Scientist: The target is a bacterial gluconate 2-dehydrogenase subunit 3 family protein: MEVLEPAEWDFLMCLARRIVPESSQLDPAGEAEFRAVITGALGARPAAVRRQIGILLKILRWAPVLRYGRPLDRLSPAKQIAALSWFQDGPVTLLRKGFWGLKAMVFMGYYGRAAGAQAVGWKPSFDGNAELERGAGR

The starting nanobody, numbered sequentially along its chain, is: QVQLVESGGGLVQAGGSLRLSCAASGISSSFDIMAWYRQDPGKQRALVARIEKDGTTYYDDSVKGRFTISRDNAKNTVHLQMNSLKPEDTAVYYCNAVDKKRLEKYWGQGTQVTVSS

Modelled complex:
Amino acid sequence: MEVLEPAEWDFLMCLARRIVPESSQLDPAGEAEFRAVITGALGARPAAVRRQIGILLKILRWAPVLRYGRPLDRLSPAKQIAALSWFQDGPVTLLRKGFWGLKAMVFMGYYGRAAGAQAVGWKPSFDGNAELERGAGR
Amino acid sequence: QVQLVESGGGLVQAGGSLRLSCAASGISSSFDIMAWYRQDPGKQRALVARIEKDGTTYYDDSVKGRFTISRDNAKNTVHLQMNSLKPEDTAVYYCNAVDKKRLEKYWGQGTQVTVSS
Repeated sequence: MEVLEPAEWDFLMCLARRIVPESSQLDPAGEAEFRAVITGALGARPAAVRRQIGILLKILRWAPVLRYGRPLDRLSPAKQIAALSWFQDGPVTLLRKGFWGLKAMVFMGYYGRAAGAQAVGWKPSFDGNAELERGAGR
Repeated sequence: QVQLVESGGGLVQAGGSLRLSCAASGISSSFDIMAWYRQDPGKQRALVARIEKDGTTYYDDSVKGRFTISRDNAKNTVHLQMNSLKPEDTAVYYCNAVDKKRLEKYWGQGTQVTVSS
């Protein structure tokens, strides 16, 4: 029934702090709601999607060792942002699409918490995201 | 380019009222979410109130019953009516807008609200 392992949750929260810095102010109830939104969204997906997310989280965590000698979650905030920017804007298409999906998940978890989480029509996608438009912001 | 410009902040006595306004420019479609955050010295921004395109609202417990958020989707404006102000409401208030389709968020410059006792 767990959609992500505890270590995957910890890393996802690390990513959330860089993607939406205001998420650092969540109290325990807010974090529980964040997790609940994501759990609901992932729970409706095939197990293969959840497995792909776990693999992507590992890739994002460990790839920075090649440049910085440390995993992403052990880097300074400035280096974390630089690494994520490279995933988002770099040459590897799979990482760009993967990171877009994780960003969507973080947006859904954070912005979907309040009052109407069930009323928010967010649909995360990691396979050919129809929202891939030119000029997408940071 | 999208810009959010806040107005309406200032100094007010405890028990008083202020109305914050935020206007968006550089975009013709309405945002999915508009919100007000506030930042206490030494802390990160915290959500105060938000309003979705369909009018659904959320308020932080500390402001329920005192603050009212509203929006005009055609003009991409959001307002925060702040009544019964307390010294602990003193903060810089930031306008926020979210475009879910593009996964983009925008912030205003902030407006100071100071409530004296």

Colleague: All the structures and outcomes here are computed predictions, with no experimental check.

Scientist: Would N96Y with K100Y, both in CDR3, be a step backward for this binder?

Colleague: Yes, predicted binding worsens. Neither the start nor this doubly aromatic variant settles into a reliable pose, so contacts can't tell us why. The start remains the current lead.

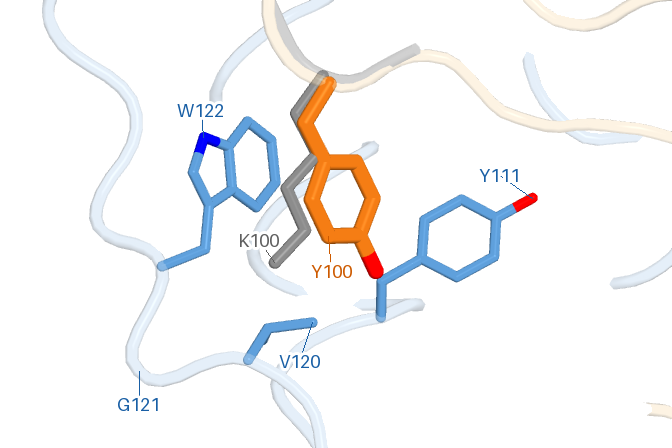
K100Y near target Tyr111, Val120 and Trp122, with the old side chain gray, the new one orange and target residues blue. Throughout, dashed lines are the polar contacts of just the one model drawn; only those that persist from model to model count as bonds in the text.

Scientist: Is the variant with K100M alone going to bind the target worse?

Colleague: No, far better, the predictions say. A credible pose emerges, with Met100 resting against target Phe107 and Val120. That greasy patch probably suits a flexible, uncharged chain better than lysine's charged tip. This becomes the current lead.

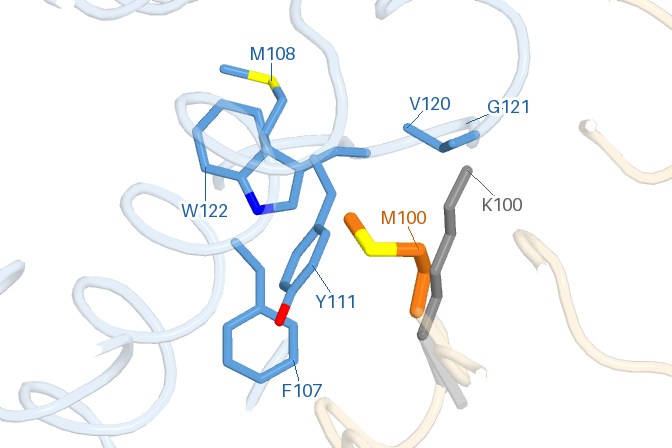
K100M with target Phe107, Met108, Tyr111 and Val120.

Scientist: Do V98I and E104L in CDR3 push the affinity up or down?

Colleague: Sharply down, as modelled. Ile98 meets target Phe107 and Tyr111 just as valine does. Glu104 grazes target Lys103 and Phe107, while leucine grazes only Phe107, and the binder's Met100 loses target Val120. Extra bulk may displace the loop, or the acid near Lys103 may be missed.

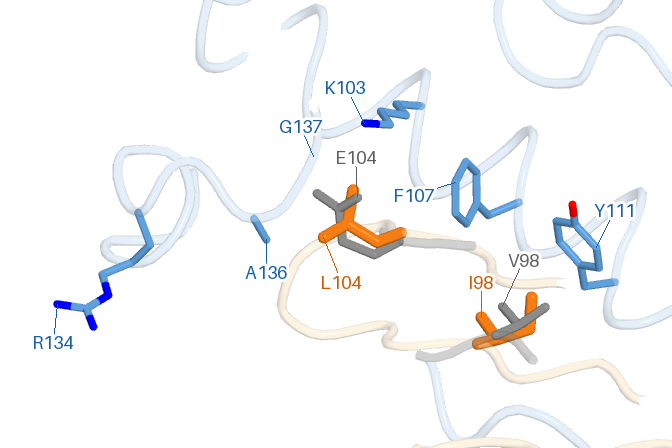
V98I and E104L with target Lys103, Phe107 and Tyr111.

Scientist: How's binding affected by L103F, in the same loop?

Colleague: Negatively, by prediction. The binder's Leu103 nestles against target Trp100, Lys103, Ala104 and Phe107, with a backbone hydrogen bond to Lys103. Phenylalanine keeps all of that, so the contacts don't explain the loss. Perhaps the ring's shape fits less well.

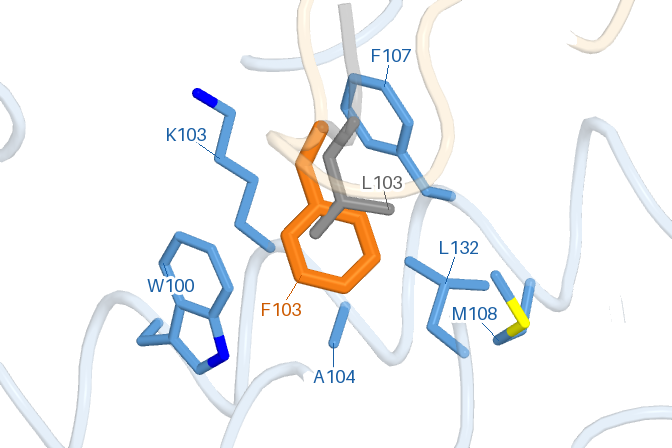
L103F with target Trp100, Lys103, Ala104 and Phe107.

Scientist: Quick check on E52A in CDR2 with D99E in CDR3: gain, loss, or wash?

Colleague: A predicted gain, and the pair joins the current lead. Glu52 lies against target Ala115, whereas alanine just brushes Ala119. Position 99 has no lasting contact either way. Elsewhere, binder Thr56 picks up target Ala115, Met100 reaches target Trp122, and Lys105 meets target Phe107. Removing a charge beside nonpolar surface might help, but neither edit can be credited alone.

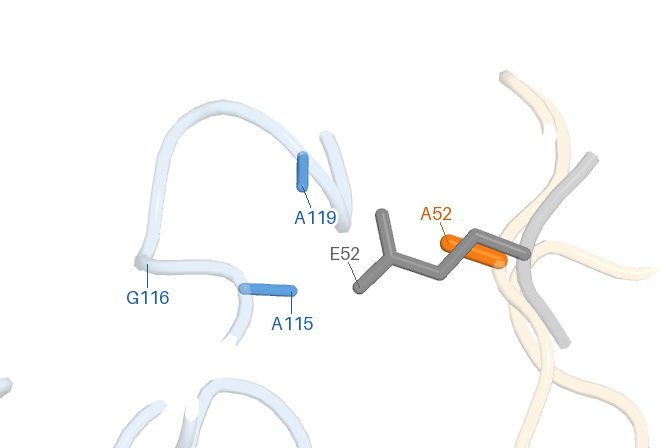
E52A with target Ala115, Gly116 and Ala119.

Scientist: If S29F in CDR1 and T56N in CDR2 went in, would the complex be more or less stable?

Colleague: About equally stable, as computed. Position 29 makes no consistent target contact as serine or phenylalanine, and Asn56 touches target Ala115 more lightly than threonine does. Neither edit is kept.

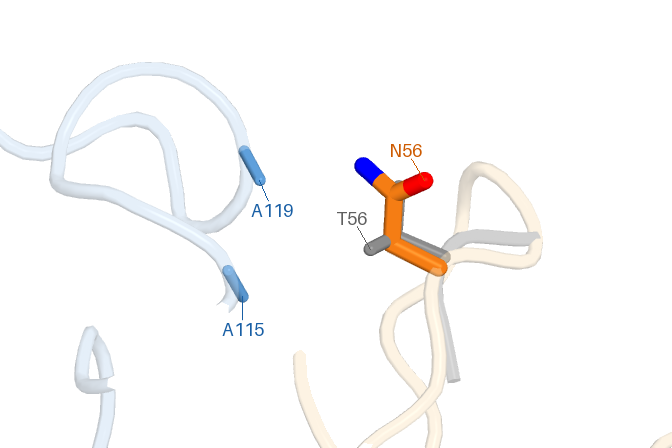
T56N with target Ala115 and Ala119.

Scientist: Would S29F with T56S be a step backward?

Colleague: No, the predictions look more like standing still. Serine stays against target Ala115 without threonine's methyl, and Phe29 remains unengaged. Binder Lys105 trades target Val20 for Tyr111, and Met100 loses target Trp122, with no apparent net effect.

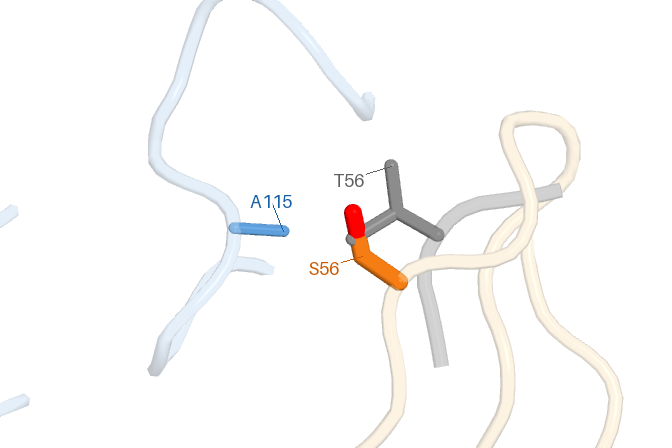
T56S with target Ala115.

Scientist: Is the L103I variant going to bind worse?

Colleague: Yes, it's expected to. Isoleucine retains leucine's neighbors, target Trp100, Lys103, Ala104 and Phe107, and the backbone hydrogen bond. With both a ring and an isomer falling short, I infer that the site prefers leucine's particular shape.

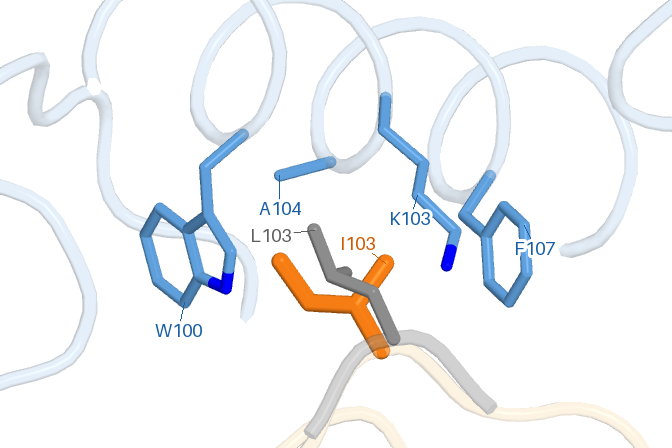
L103I with target Trp100, Lys103, Ala104 and Phe107.

Scientist: I'd welcome your opinion on whether S29F by itself pushes affinity up or down.

Colleague: Neither direction, going by the predictions. A large hydrophobic side chain has little to offer where it finds no partner. Binder Arg102 comes near the similarly charged target Arg138, and Lys105 slips off target Val20. The current lead stands.

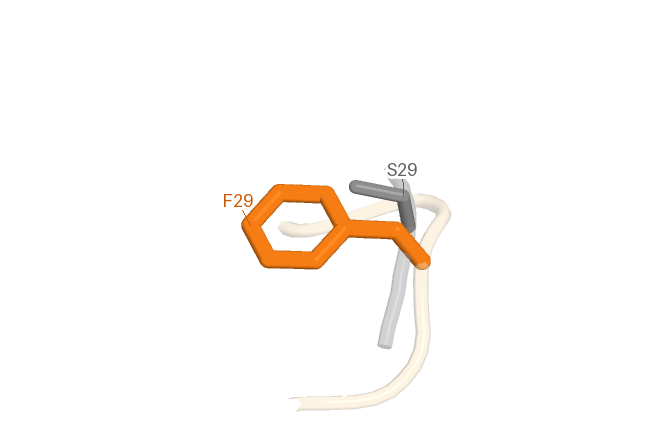
S29F, with no target residue close enough to draw.

Scientist: How's binding affected by T56S together with R102Q in CDR3?

Colleague: Predicted binding hardly moves. Ser56 only skims target Ala115 and Ala119, in place of threonine's firmer contact with Ala115. Arg102 brushes target Trp100, Glu131 and Leu132, and glutamine brushes just Trp100. Such glancing contacts seem cheap to lose.

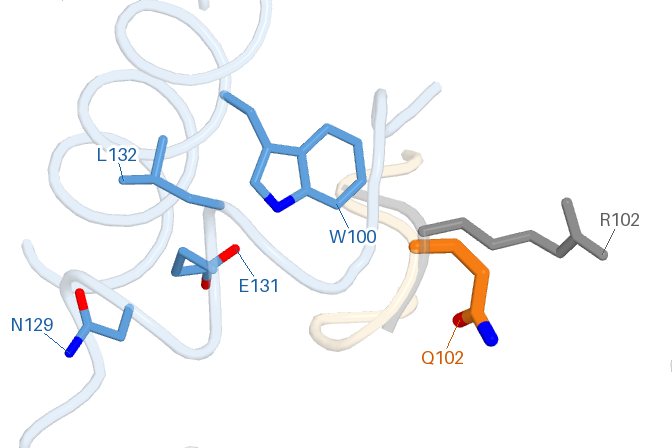
R102Q with target Trp100, Glu131 and Leu132.

Scientist: R102K with L103G: gain, loss, or wash?

Colleague: A large predicted loss. Glycine keeps the backbone bond to target Lys103 but gives up all of leucine's packing. Binder Met100 leaves target Phe107, and framework Tyr37 loses target Glu22 and Tyr110. New polar links don't compensate, including a backbone hydrogen bond between Lys102 and target Trp100 and a salt bridge from binder Lys105 to target Glu22. I suspect the missing leucine, though the edits come together.

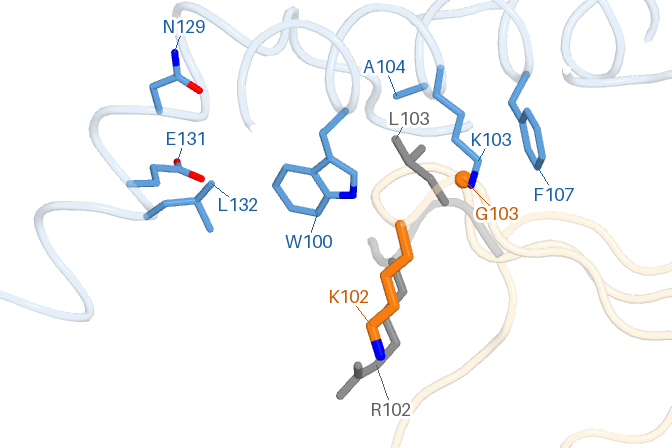
L103G and R102K with target Trp100, Lys103, Ala104 and Phe107.

Scientist: With R50H in CDR2 and N96R in CDR3, would the complex be more or less stable?

Colleague: Far less stable, as modelled, with no trustworthy pose left. In the current lead, Arg50 hydrogen-bonds to the backbone of target Arg113 despite their like charges, and Asn96 grazes target Tyr111. Histidine may be too short for that bond, or arginine too bulky at 96.

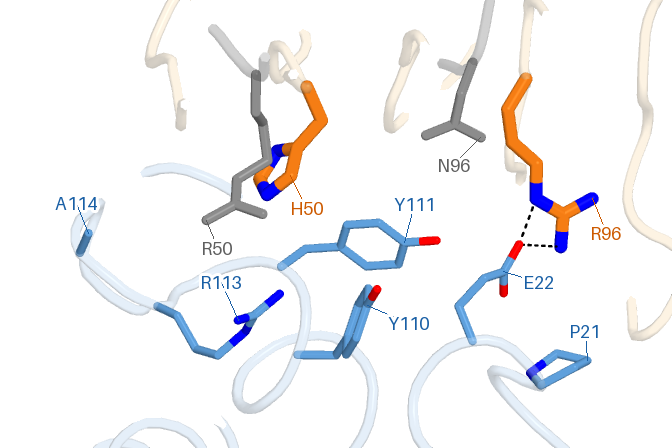
R50H and N96R with target Tyr110, Tyr111 and Arg113.

Scientist: Would T56N with Y58D, both in CDR2, be a step backward?

Colleague: No, a predicted step forward, and both enter the current lead. Tyr58 leans on target Ala114, whereas aspartate sits against Ala115 and hydrogen-bonds to its backbone. Asn56 keeps threonine's contact with Ala115. Binder Arg50 adds a bond to the backbone of target Tyr111, although Met100 loses target Trp122 and Lys105 loses target Phe107. The target loop's exposed backbone plausibly suits a short polar partner. T56N's earlier neutral showing alongside S29F points toward Asp58, without isolating it.

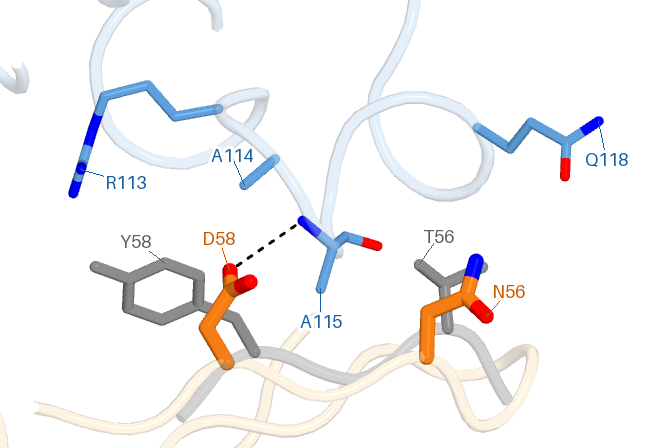
Y58D and T56N with target Arg113, Ala114 and Ala115.

Scientist: Is a variant with D32Y in CDR1 and R50Q going to bind worse?

Colleague: Yes, far worse by prediction, and its pose becomes uncertain. Asp32 only brushes target Ala119, but Arg50 bonds to the backbone of target Tyr111 and Arg113. Glutamine may lack the reach for that, though tyrosine at 32 could also interfere.

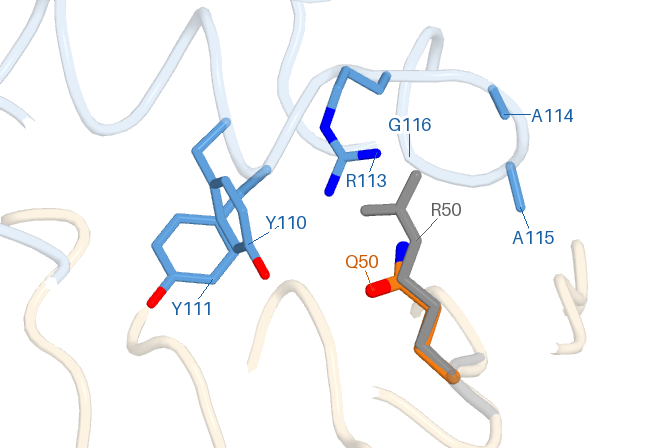
R50Q laid onto the earlier design's pose, with target Tyr110, Tyr111 and Arg113.

Scientist: Do N56D and E104I push the affinity up or down?

Colleague: Steeply down, in the predictions, with no dependable pose. The edits replace Asn56, against target Ala115, and Glu104, lightly touching target Lys103 and Phe107. Aspartate at 56 might repel the binder's own Asp58. And as with E104L, a hydrophobic residue at 104 accompanies a large loss, so the glutamate may matter more than its contacts suggest.

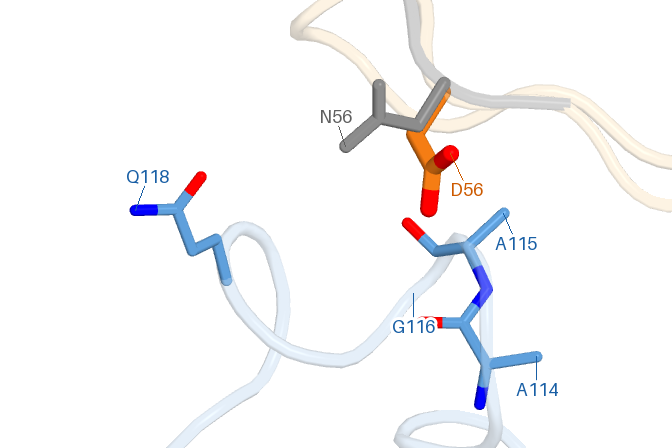
N56D laid onto the earlier design's pose, with target Ala114, Ala115 and Gln118.

Scientist: How's binding affected by D32L and I33V in CDR1?

Colleague: Very negatively, as computed. Where aspartate grazes target Ala119, Leu32 presses on Tyr111, Ala115 and Val120. Val33 gives up isoleucine's hold on target Val120 and merely brushes Tyr111. Binder Met100 and Arg50 gain packing, but Arg50 loses its backbone bonds and Tyr37 its bond to target Tyr110. The added hydrophobic contact seems to shift the binder at the expense of its hydrogen bonds.

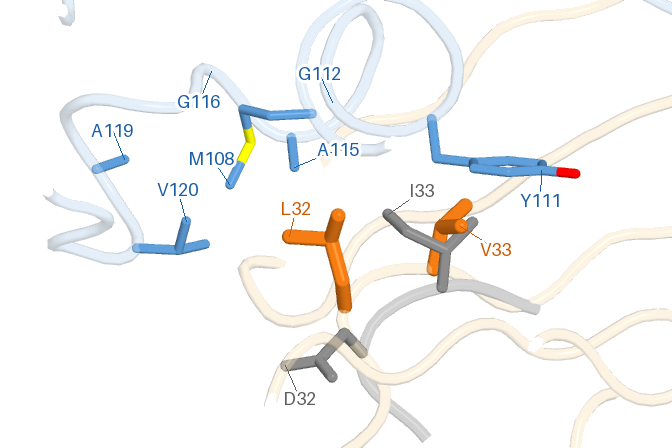
D32L and I33V with target Tyr111, Ala115, Ala119 and Val120.

Scientist: So which design comes out best?

Colleague: The one carrying E52A, T56N, Y58D, D99E and K100M. It has a confidently modelled interface and is predicted to bind far better than the start: QVQLVESGGGLVQAGGSLRLSCAASGISSSFDIMAWYRQDPGKQRALVARIAKDGNTDYDDSVKGRFTISRDNAKNTVHLQMNSLKPEDTAVYYCNAVEMKRLEKYWGQGTQVTVSS

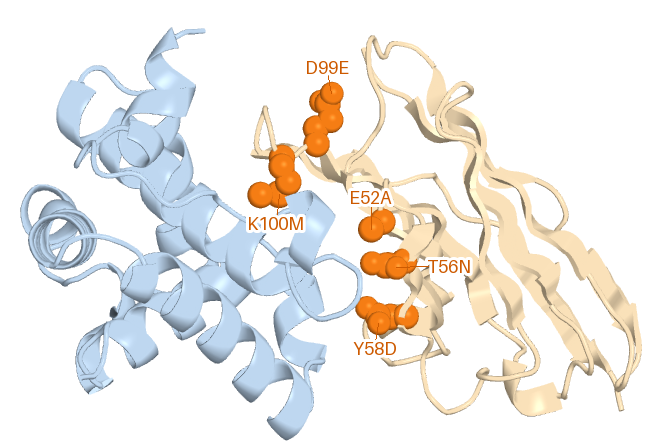
The final complex, target pale blue and binder pale orange, with side chains that differ from the start as orange spheres.

Scientist: What does this target want from a binder?

Colleague: The predictions favor well-fitted aliphatic side chains on its helical surface around Phe107. Binder Met100 spans target Phe107 and Val120, Val98 meets Phe107 and Tyr111, Ile33 covers Val120, and Leu103 sits among Trp100, Lys103, Ala104 and Phe107. The evidence is most direct for Met100 and Leu103.

Around that patch they favor hydrogen bonds: binder Arg50 to the backbone of target Tyr111 and Arg113, Asp58 to that of Ala115, and Lys105 to that of Ile19. The framework contributes too, with Tyr37 bonding to target Tyr110, Gln44 to Ser24 and Gln25, and Trp107 resting on Glu22.

On the binder, position 29 looks tolerant, as do serine or asparagine at 56 and glutamine at 102. The predictions argue against reshaping Leu103 and, from paired edits only, against replacing Arg50 or putting hydrophobic residues at 32 or 104. Extra contact is not favored when it costs the existing packing or hydrogen bonds.